Mutating an antibody Fv against a bacterial protein

The target is a bacterial Exodeoxyribonuclease X-like C-terminal domain-containing protein.

Target sequence: MSSNGSPVTGVIDENLVIIDFGKYEGKTVEQIAELDPVFYDRLASEKENGIFAIRRHRDKTFRLYLNPLSMMDH

Starting Fv, with VH and VL each numbered sequentially: VH: QVQLVQSGAEVKKPGASVKVSCKAFGYNFTSHAIHWVRQAPGQGLEWVGWIYPRRGNTRYAQKFQGRVTMTRDTSISTAYMELSRLRSDDTAVYYCARENFFWPYALDSWGQGTMVTVSS VL: DIQMTQSPSSVSASVGDRVTIACQASQYVGEFLNWYQQRPGKAPQLLIYKSDILESGVPSRFSGSGSGTDFTLTINSLQPEDFATYYCQQSDSTPLTFGGGTKLEIK

A model of the two together, with the target as the first chain:
Amino acid sequence: MSSNGSPVTGVIDENLVIIDFGKYEGKTVEQIAELDPVFYDRLASEKENGIFAIRRHRDKTFRLYLNPLSMMDH
Amino acid sequence: QVQLVQSGAEVKKPGASVKVSCKAFGYNFTSHAIHWVRQAPGQGLEWVGWIYPRRGNTRYAQKFQGRVTMTRDTSISTAYMELSRLRSDDTAVYYCARENFFWPYALDSWGQGTMVTVSS
Amino acid sequence: DIQMTQSPSSVSASVGDRVTIACQASQYVGEFLNWYQQRPGKAPQLLIYKSDILESGVPSRFSGSGSGTDFTLTINSLQPEDFATYYCQQSDSTPLTFGGGTKLEIK
Repeated sequence: MSSNGSPVTGVIDENLVIIDFGKYEGKTVEQIAELDPVFYDRLASEKENGIFAIRRHRDKTFRLYLNPLSMMDH
Repeated sequence: QVQLVQSGAEVKKPGASVKVSCKAFGYNFTSHAIHWVRQAPGQGLEWVGWIYPRRGNTRYAQKFQGRVTMTRDTSISTAYMELSRLRSDDTAVYYCARENFFWPYALDSWGQGTMVTVSS
Repeated sequence: DIQMTQSPSSVSASVGDRVTIACQASQYVGEFLNWYQQRPGKAPQLLIYKSDILESGVPSRFSGSGSGTDFTLTINSLQPEDFATYYCQQSDSTPLTFGGGTKLEIK
């Protein structure tokens, strides 16, 4: 049941996932966890609501990006 | 439509406490921090602190640490600020304001303000 | 704490004028600087965030610029509804701190 995964990025290491929106654009999820725990909790809490998704990037990193449909609700 | 509606004006004596409410409408109350900002008559804006309604955690400006308590009731989408041991220089309009979802510390919607007057 | 210094403290101008308001942070804040408008007797309203991005519904005659420690709000072609007090606010870290305000009055 419990995994070693991240509540934000799942099985992907947080230092490999770069946020592509908002105040922390360009930061890794790992950096966000240290910089702004409230924003990190917001990401974790909204994961199941389809607000954002993770996509592989060509440089072997990942991007956390906004689902275009969800942007109209915030 | 996002709206924050605050409780009515209060008149208090020095040494008393005041509790101001802020009811949120038109958005997911738990997803946005609520900040409290005050403005003494004819003066500028002063940050008091924030509460994150989902978890209930808070951060207070050092000046208010020990005298302010911020709470919330998520079942009625309402945030509260209680300020104790009031003194005359606490006389101000107290605003609640919603933090932007994507831009922390940007305050994108404000309540109408609550005048708190402390007089002997 | 980051001190925010705003100038001028007041300015008198006519409809149609161009007005510039300055804001200086006591330490580096990057682009994390917001501007608010407060009309008499009303709550502040967010005008600009991240130094130069207009909040939804804000007229294009408002613009912001700057980064680091020095920031500017510009109002082009001043309108009657723009007579208000303007506050800058650093959004880099807590405690959130505001400039002392600039009162814009009709000449």

All structures and binding effects described here are computed predictions, not measurements.

Are VH S31K, VH F102I and VL E31K tolerated together without loss of affinity?

Prediction: No, much affinity is lost. In the starting parent, VH S31 hydrogen-bonds to target R42 and E46, VH F102 rests against target F21 and L66, and VL E31 has no lasting contact. The variant cannot be placed reliably on the target, so the cause is unclear.

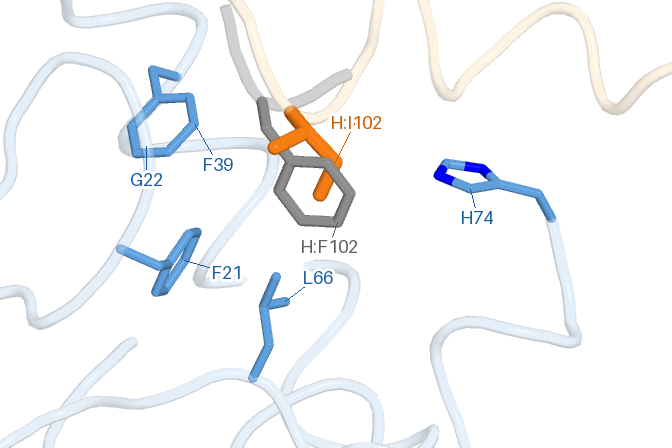
VH F102I near target F21 and L66, with the old side chain gray, the new one orange and target residues blue. In every panel, a dashed line is a polar contact in that particular model; the text counts only contacts that most of the models share.

Is the VH F102Y variant a poorer binder than the parent?

Prediction: Yes, far poorer, with no dependable binding mode. Tyrosine adds only a hydroxyl, which may be costly to bury against the nonpolar target residues F21 and L66.

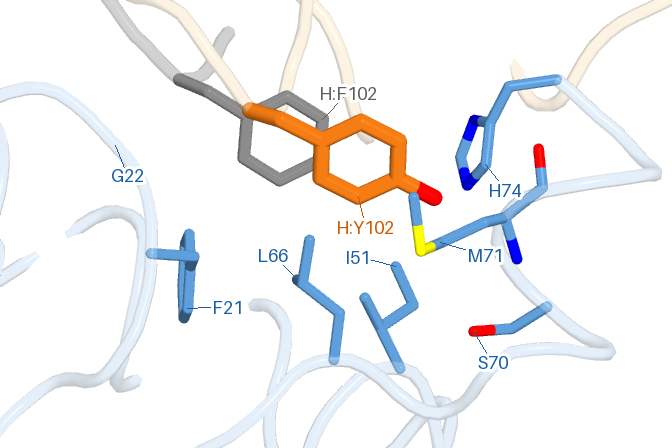
VH F102Y beside target F21, I51 and L66.

True or false: VH A33V, F101W and F102I would boost affinity.

Prediction: True, affinity goes up, and this becomes the parent. In CDR-H3, VH W101 gives up a backbone hydrogen bond to target R42 and contact with H74, but reaches the hydrophobic F21, L43 and M71. VH I102 preserves the old packing and the backbone bond to target K23, while VH V33 only grazes the target. Elsewhere, VL D92 gains a backbone bond to target K23. Better burial by tryptophan is a plausible cause, though no mutation is isolated.

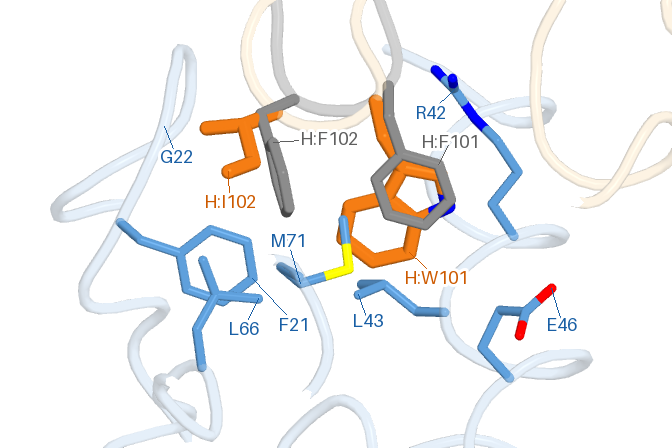
VH F101W and F102I among target F21, R42, L43, L66 and M71.

Say whether combining VH Y52G, VH W101F and VL S91A hurts or helps binding.

Prediction: It hurts badly, and no convincing complex forms. Glycine removes the VH Y52 ring that covers target V38, D41 and R42, and phenylalanine shrinks the hydrophobic surface at VH 101. VL S91 bonds to target K23 through backbone, which alanine could in principle still do.

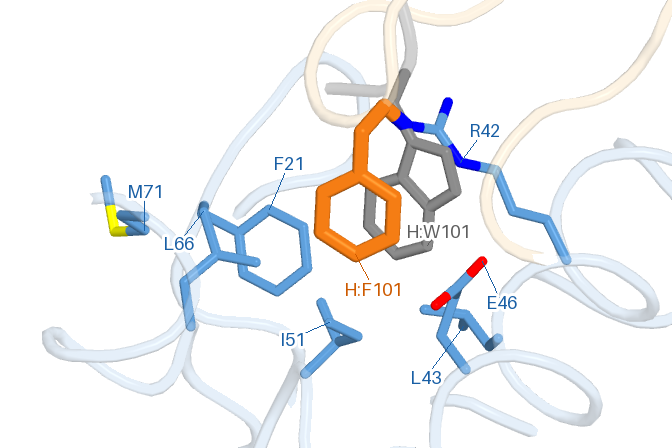
VH W101F with target F21, R42 and L43.

Can VH Y52L, VH R55H and VL F32G be made without losing affinity?

Prediction: No, affinity falls steeply. The variant's placement is uncertain, but leucine cannot replace the hydrogen bond from VH Y52 to target D41, and a mostly neutral histidine is unlikely to keep VH R55's salt bridge there. Glycine also deletes the VL ring lying against target K23.

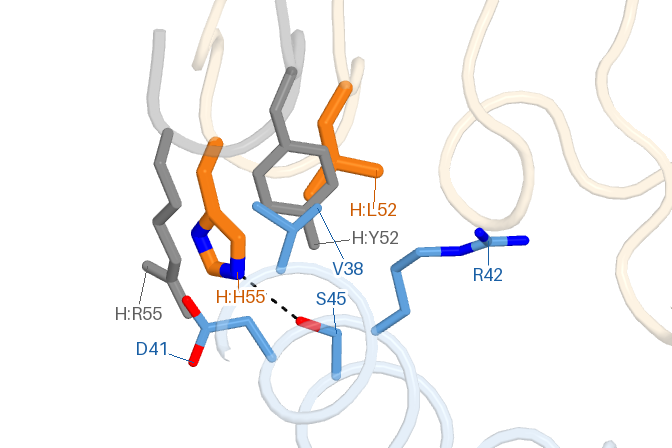
VH Y52L and R55H near target V38 and D41.

Does the variant with VH R55Y, VH P104F and VL F32D bind more poorly than the parent?

Prediction: Yes, much more poorly, with no settled orientation. Tyrosine removes a charge paired with target D41, phenylalanine replaces a compact proline touching target K23 and F39, and aspartate swaps aromatic packing on K23 for a charge. Any of these could be responsible.

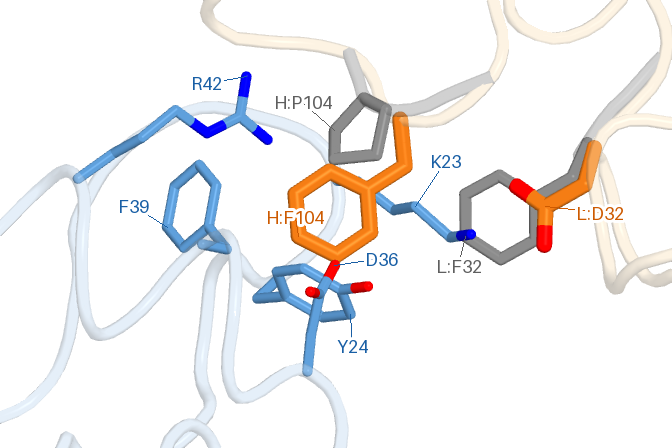
VH P104F and VL F32D overlaid on the parent's pose, near target K23, Y24 and F39.

True or false: VH R54N would raise affinity.

Prediction: False; affinity drops sharply. This CDR-H2 arginine hydrogen-bonds to target S45 and forms a salt bridge with E46, whereas asparagine hardly reaches S45. A new backbone bond between VH N100 and target R42 does not compensate. The position seems to need length and positive charge.

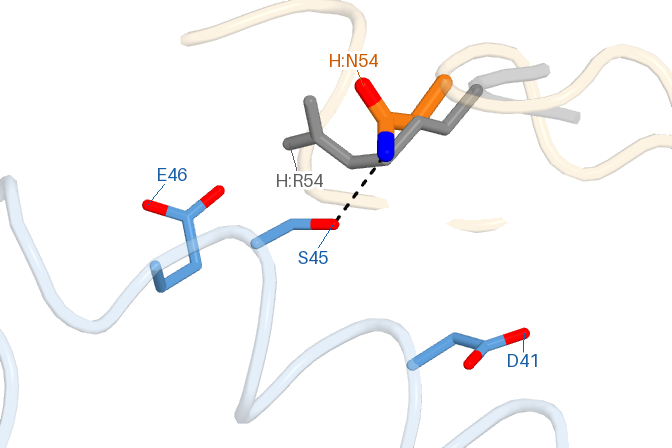
VH R54N with target D41, S45 and E46.

Do VH Y52M, VH N57Y and VL F32Y together hurt or help binding?

Prediction: They hurt greatly. Methionine lacks the ring and hydroxyl that VH Y52 presents to target V38 and D41. The new tyrosines add bulk near target V38 and a hydroxyl near K23, but without a trustworthy complex their roles remain unknown.

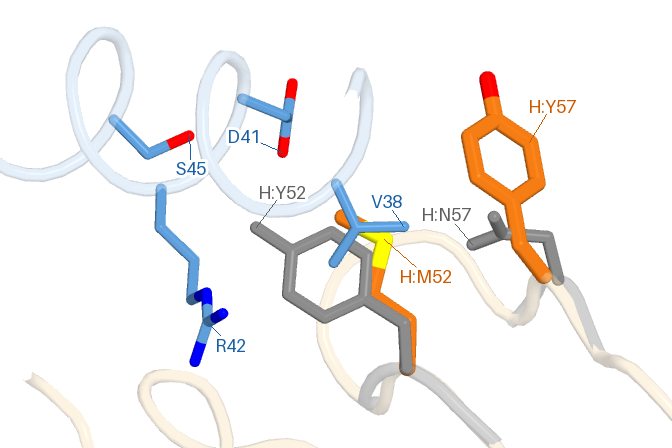
VH Y52M and N57Y superimposed on the parent's pose, beside target V38, D41 and R42.

Does affinity survive VH Y52R, VH Y105K and VL D92L?

Prediction: No, the loss is large, and the binding geometry is unresolved. In the parent, VH Y52 touches target R42, VH Y105 skims target K23, and VL D92 makes a backbone bond to that lysine. Each mutation makes the binder more positive near these basic residues, so repulsion may contribute.

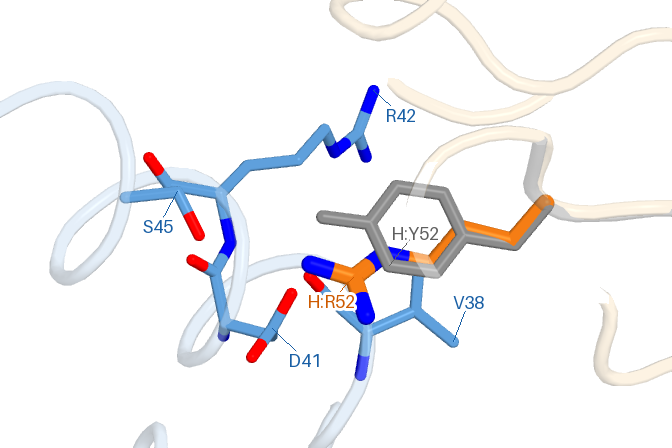
VH Y52R laid onto the parent's pose, with target V38, D41 and R42.

Is the variant carrying VH N28Y, W50H and R54H a poorer binder than the parent?

Prediction: Yes, by a wide margin. VH H54 still touches target S45 but loses the hydrogen bond to it and the salt bridge to E46. VH H50 only brushes target V38, which tryptophan covered, and VH Y28 loses a faint contact with target E46. The bond from VH Y52 to target D41 also disappears, suggesting a general loosening of CDR-H2.

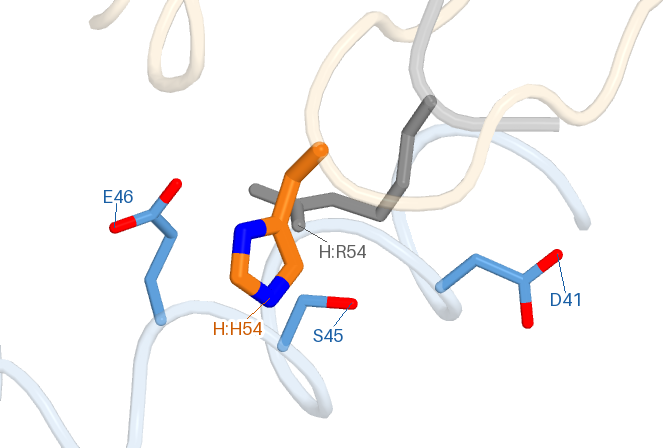
VH R54H beside target D41, S45 and E46.

True or false: VH S31K, N57L and A106T would strengthen binding.

Prediction: True, affinity rises, and all three are carried forward. In CDR-H1, VH K31 turns serine's hydrogen bond to target E46 into a salt bridge and adds packing and a backbone bond with R42. VH L57 remains marginal and VH T106 makes no lasting contact, so lysine is the likeliest contributor, though untested alone. The gain comes despite VH E99 losing its salt bridge to target R42.

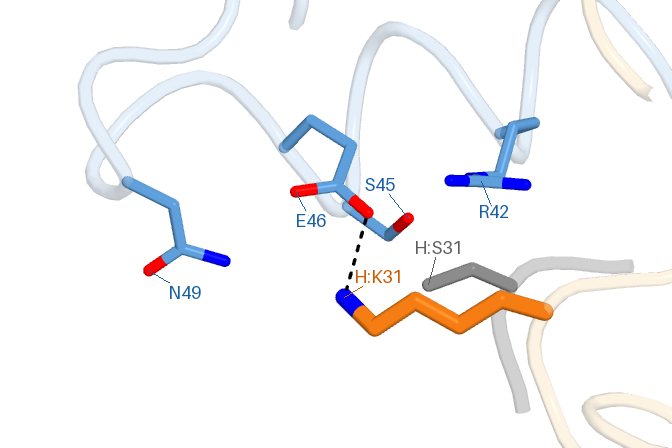
VH S31K with target R42, S45 and E46.

Say whether VH W103E, VH P104F and VL F32E hurt or help binding.

Prediction: They hurt severely, leaving no well-defined complex. The parent's rings at these positions enclose target K23, with VH W103 also covering target G22 and VH P104 touching target Y24 and F39. Glutamates might attract the lysine, but apparently cannot make up for disturbing that enclosure.

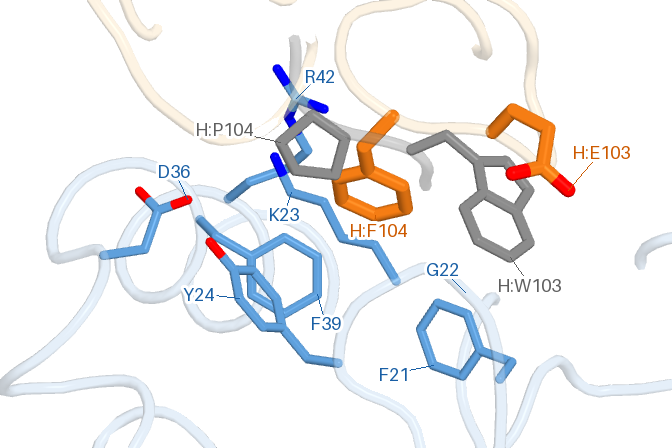
VH W103E and P104F around target G22, K23 and Y24.

Is VH Y52G alone tolerated without loss of affinity?

Prediction: No, affinity plunges, and the Fv finds no reliable position. Glycine can neither cover target V38 nor supply tyrosine's hydrogen bond to D41. This round isolates the side chain's importance, without separating ring from hydroxyl.

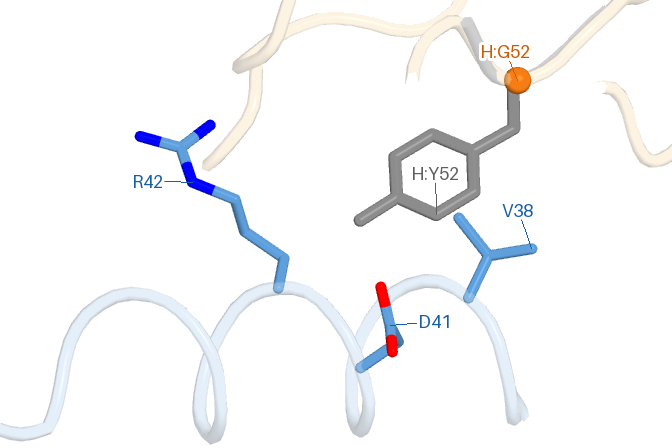
VH Y52G overlaid on the parent's pose, near target V38, D41 and R42.

Do VH K31Y, W101E and I102W make a poorer binder than the parent?

Prediction: No, a roughly equivalent one, and the parent is kept. VH E101 leaves the hydrophobic patch and sits near the like-charged target E46, but VH W102 takes over contacts with target F39 and L43. VH Y31 trades the salt bridge to target E46 for a hydrogen bond to N49. Tryptophan may therefore be able to fill the patch from either position.

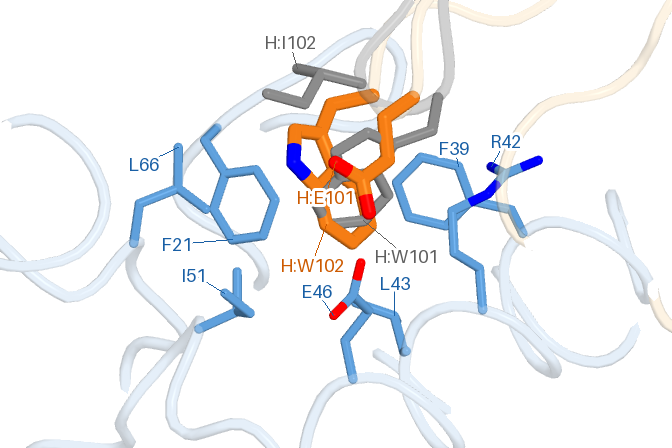
VH W101E and I102W among target F21, F39, L43 and E46.

True or false: VH Y105G would increase affinity.

Prediction: True, affinity improves, giving a new parent. The tyrosine only grazes target K23 and D36, and glycine has no steady contact. Neighbouring VH P104 gains a backbone bond to target K23 while leaving F39, so glycine may let CDR-H3 settle more favorably.

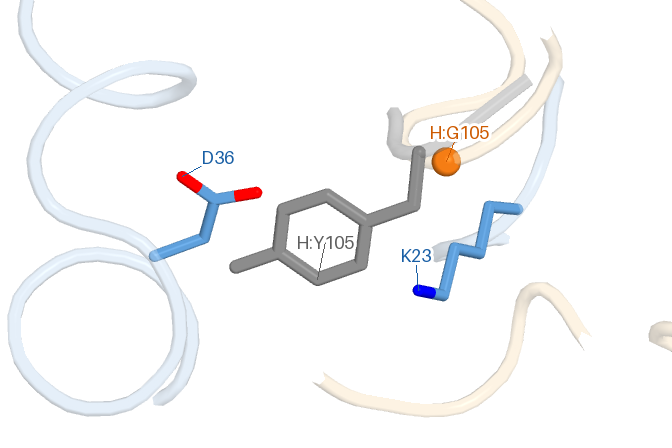
VH Y105G near target K23 and D36.

Do VH R54Y, VH R55E and VL D92N hurt or help binding?

Prediction: They hurt, and the parent stays. Both VH arginines form salt bridges with target D41 in this parent. Tyrosine scarcely reaches that aspartate, and glutamate brings a like charge beside it. VL N92 keeps the backbone bond to target K23, so the lost charge pairing is the probable cause.

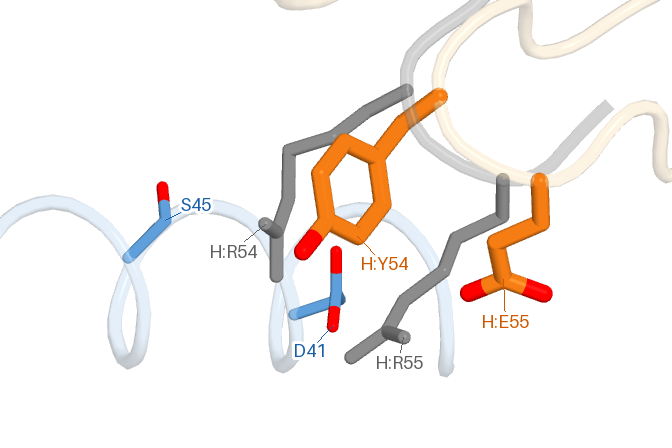
VH R54Y and R55E with target D41 and S45.

The best design carries VH S31K, A33V, N57L, F101W, F102I, Y105G and A106T, with VL unchanged, and is predicted to bind far better than the start.

Its sequence: VH: QVQLVQSGAEVKKPGASVKVSCKAFGYNFTKHVIHWVRQAPGQGLEWVGWIYPRRGLTRYAQKFQGRVTMTRDTSISTAYMELSRLRSDDTAVYYCARENWIWPGTLDSWGQGTMVTVSS VL: DIQMTQSPSSVSASVGDRVTIACQASQYVGEFLNWYQQRPGKAPQLLIYKSDILESGVPSRFSGSGSGTDFTLTINSLQPEDFATYYCQQSDSTPLTFGGGTKLEIK

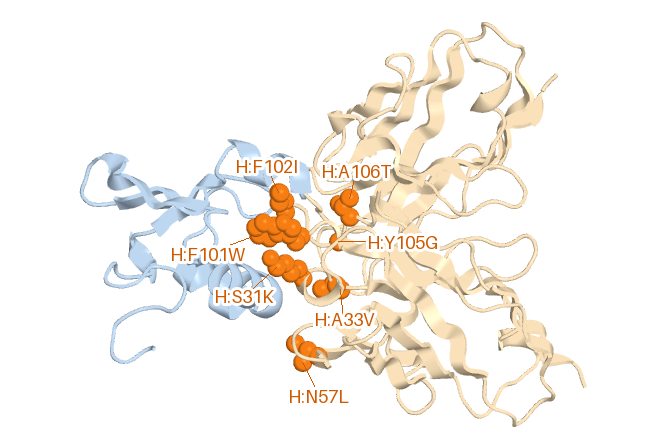
The final complex, with the target pale blue, the binder pale orange and side chains that differ from the start as orange spheres.

What does this target want from a binder?

The predictions favor hydrophobic side chains on the patch around target F21, F39, L43 and L66, supplied by VH W101 and I102. They favor long, positive side chains facing target D41 and E46, as in VH K31, R54 and R55, with aromatic VH W50 and Y52 over target V38. Target K23 is best enclosed by the rings of VH W103, VH P104 and VL F32 and held by backbone hydrogen bonds, with glycine preferred to tyrosine at VH 105.

The clearest things to avoid are removing the VH Y52 side chain, making VH 54 short and neutral, and placing tyrosine at VH 102. Combined mutations also argue, less directly, against an acid at VH 55 or in place of the rings around target K23.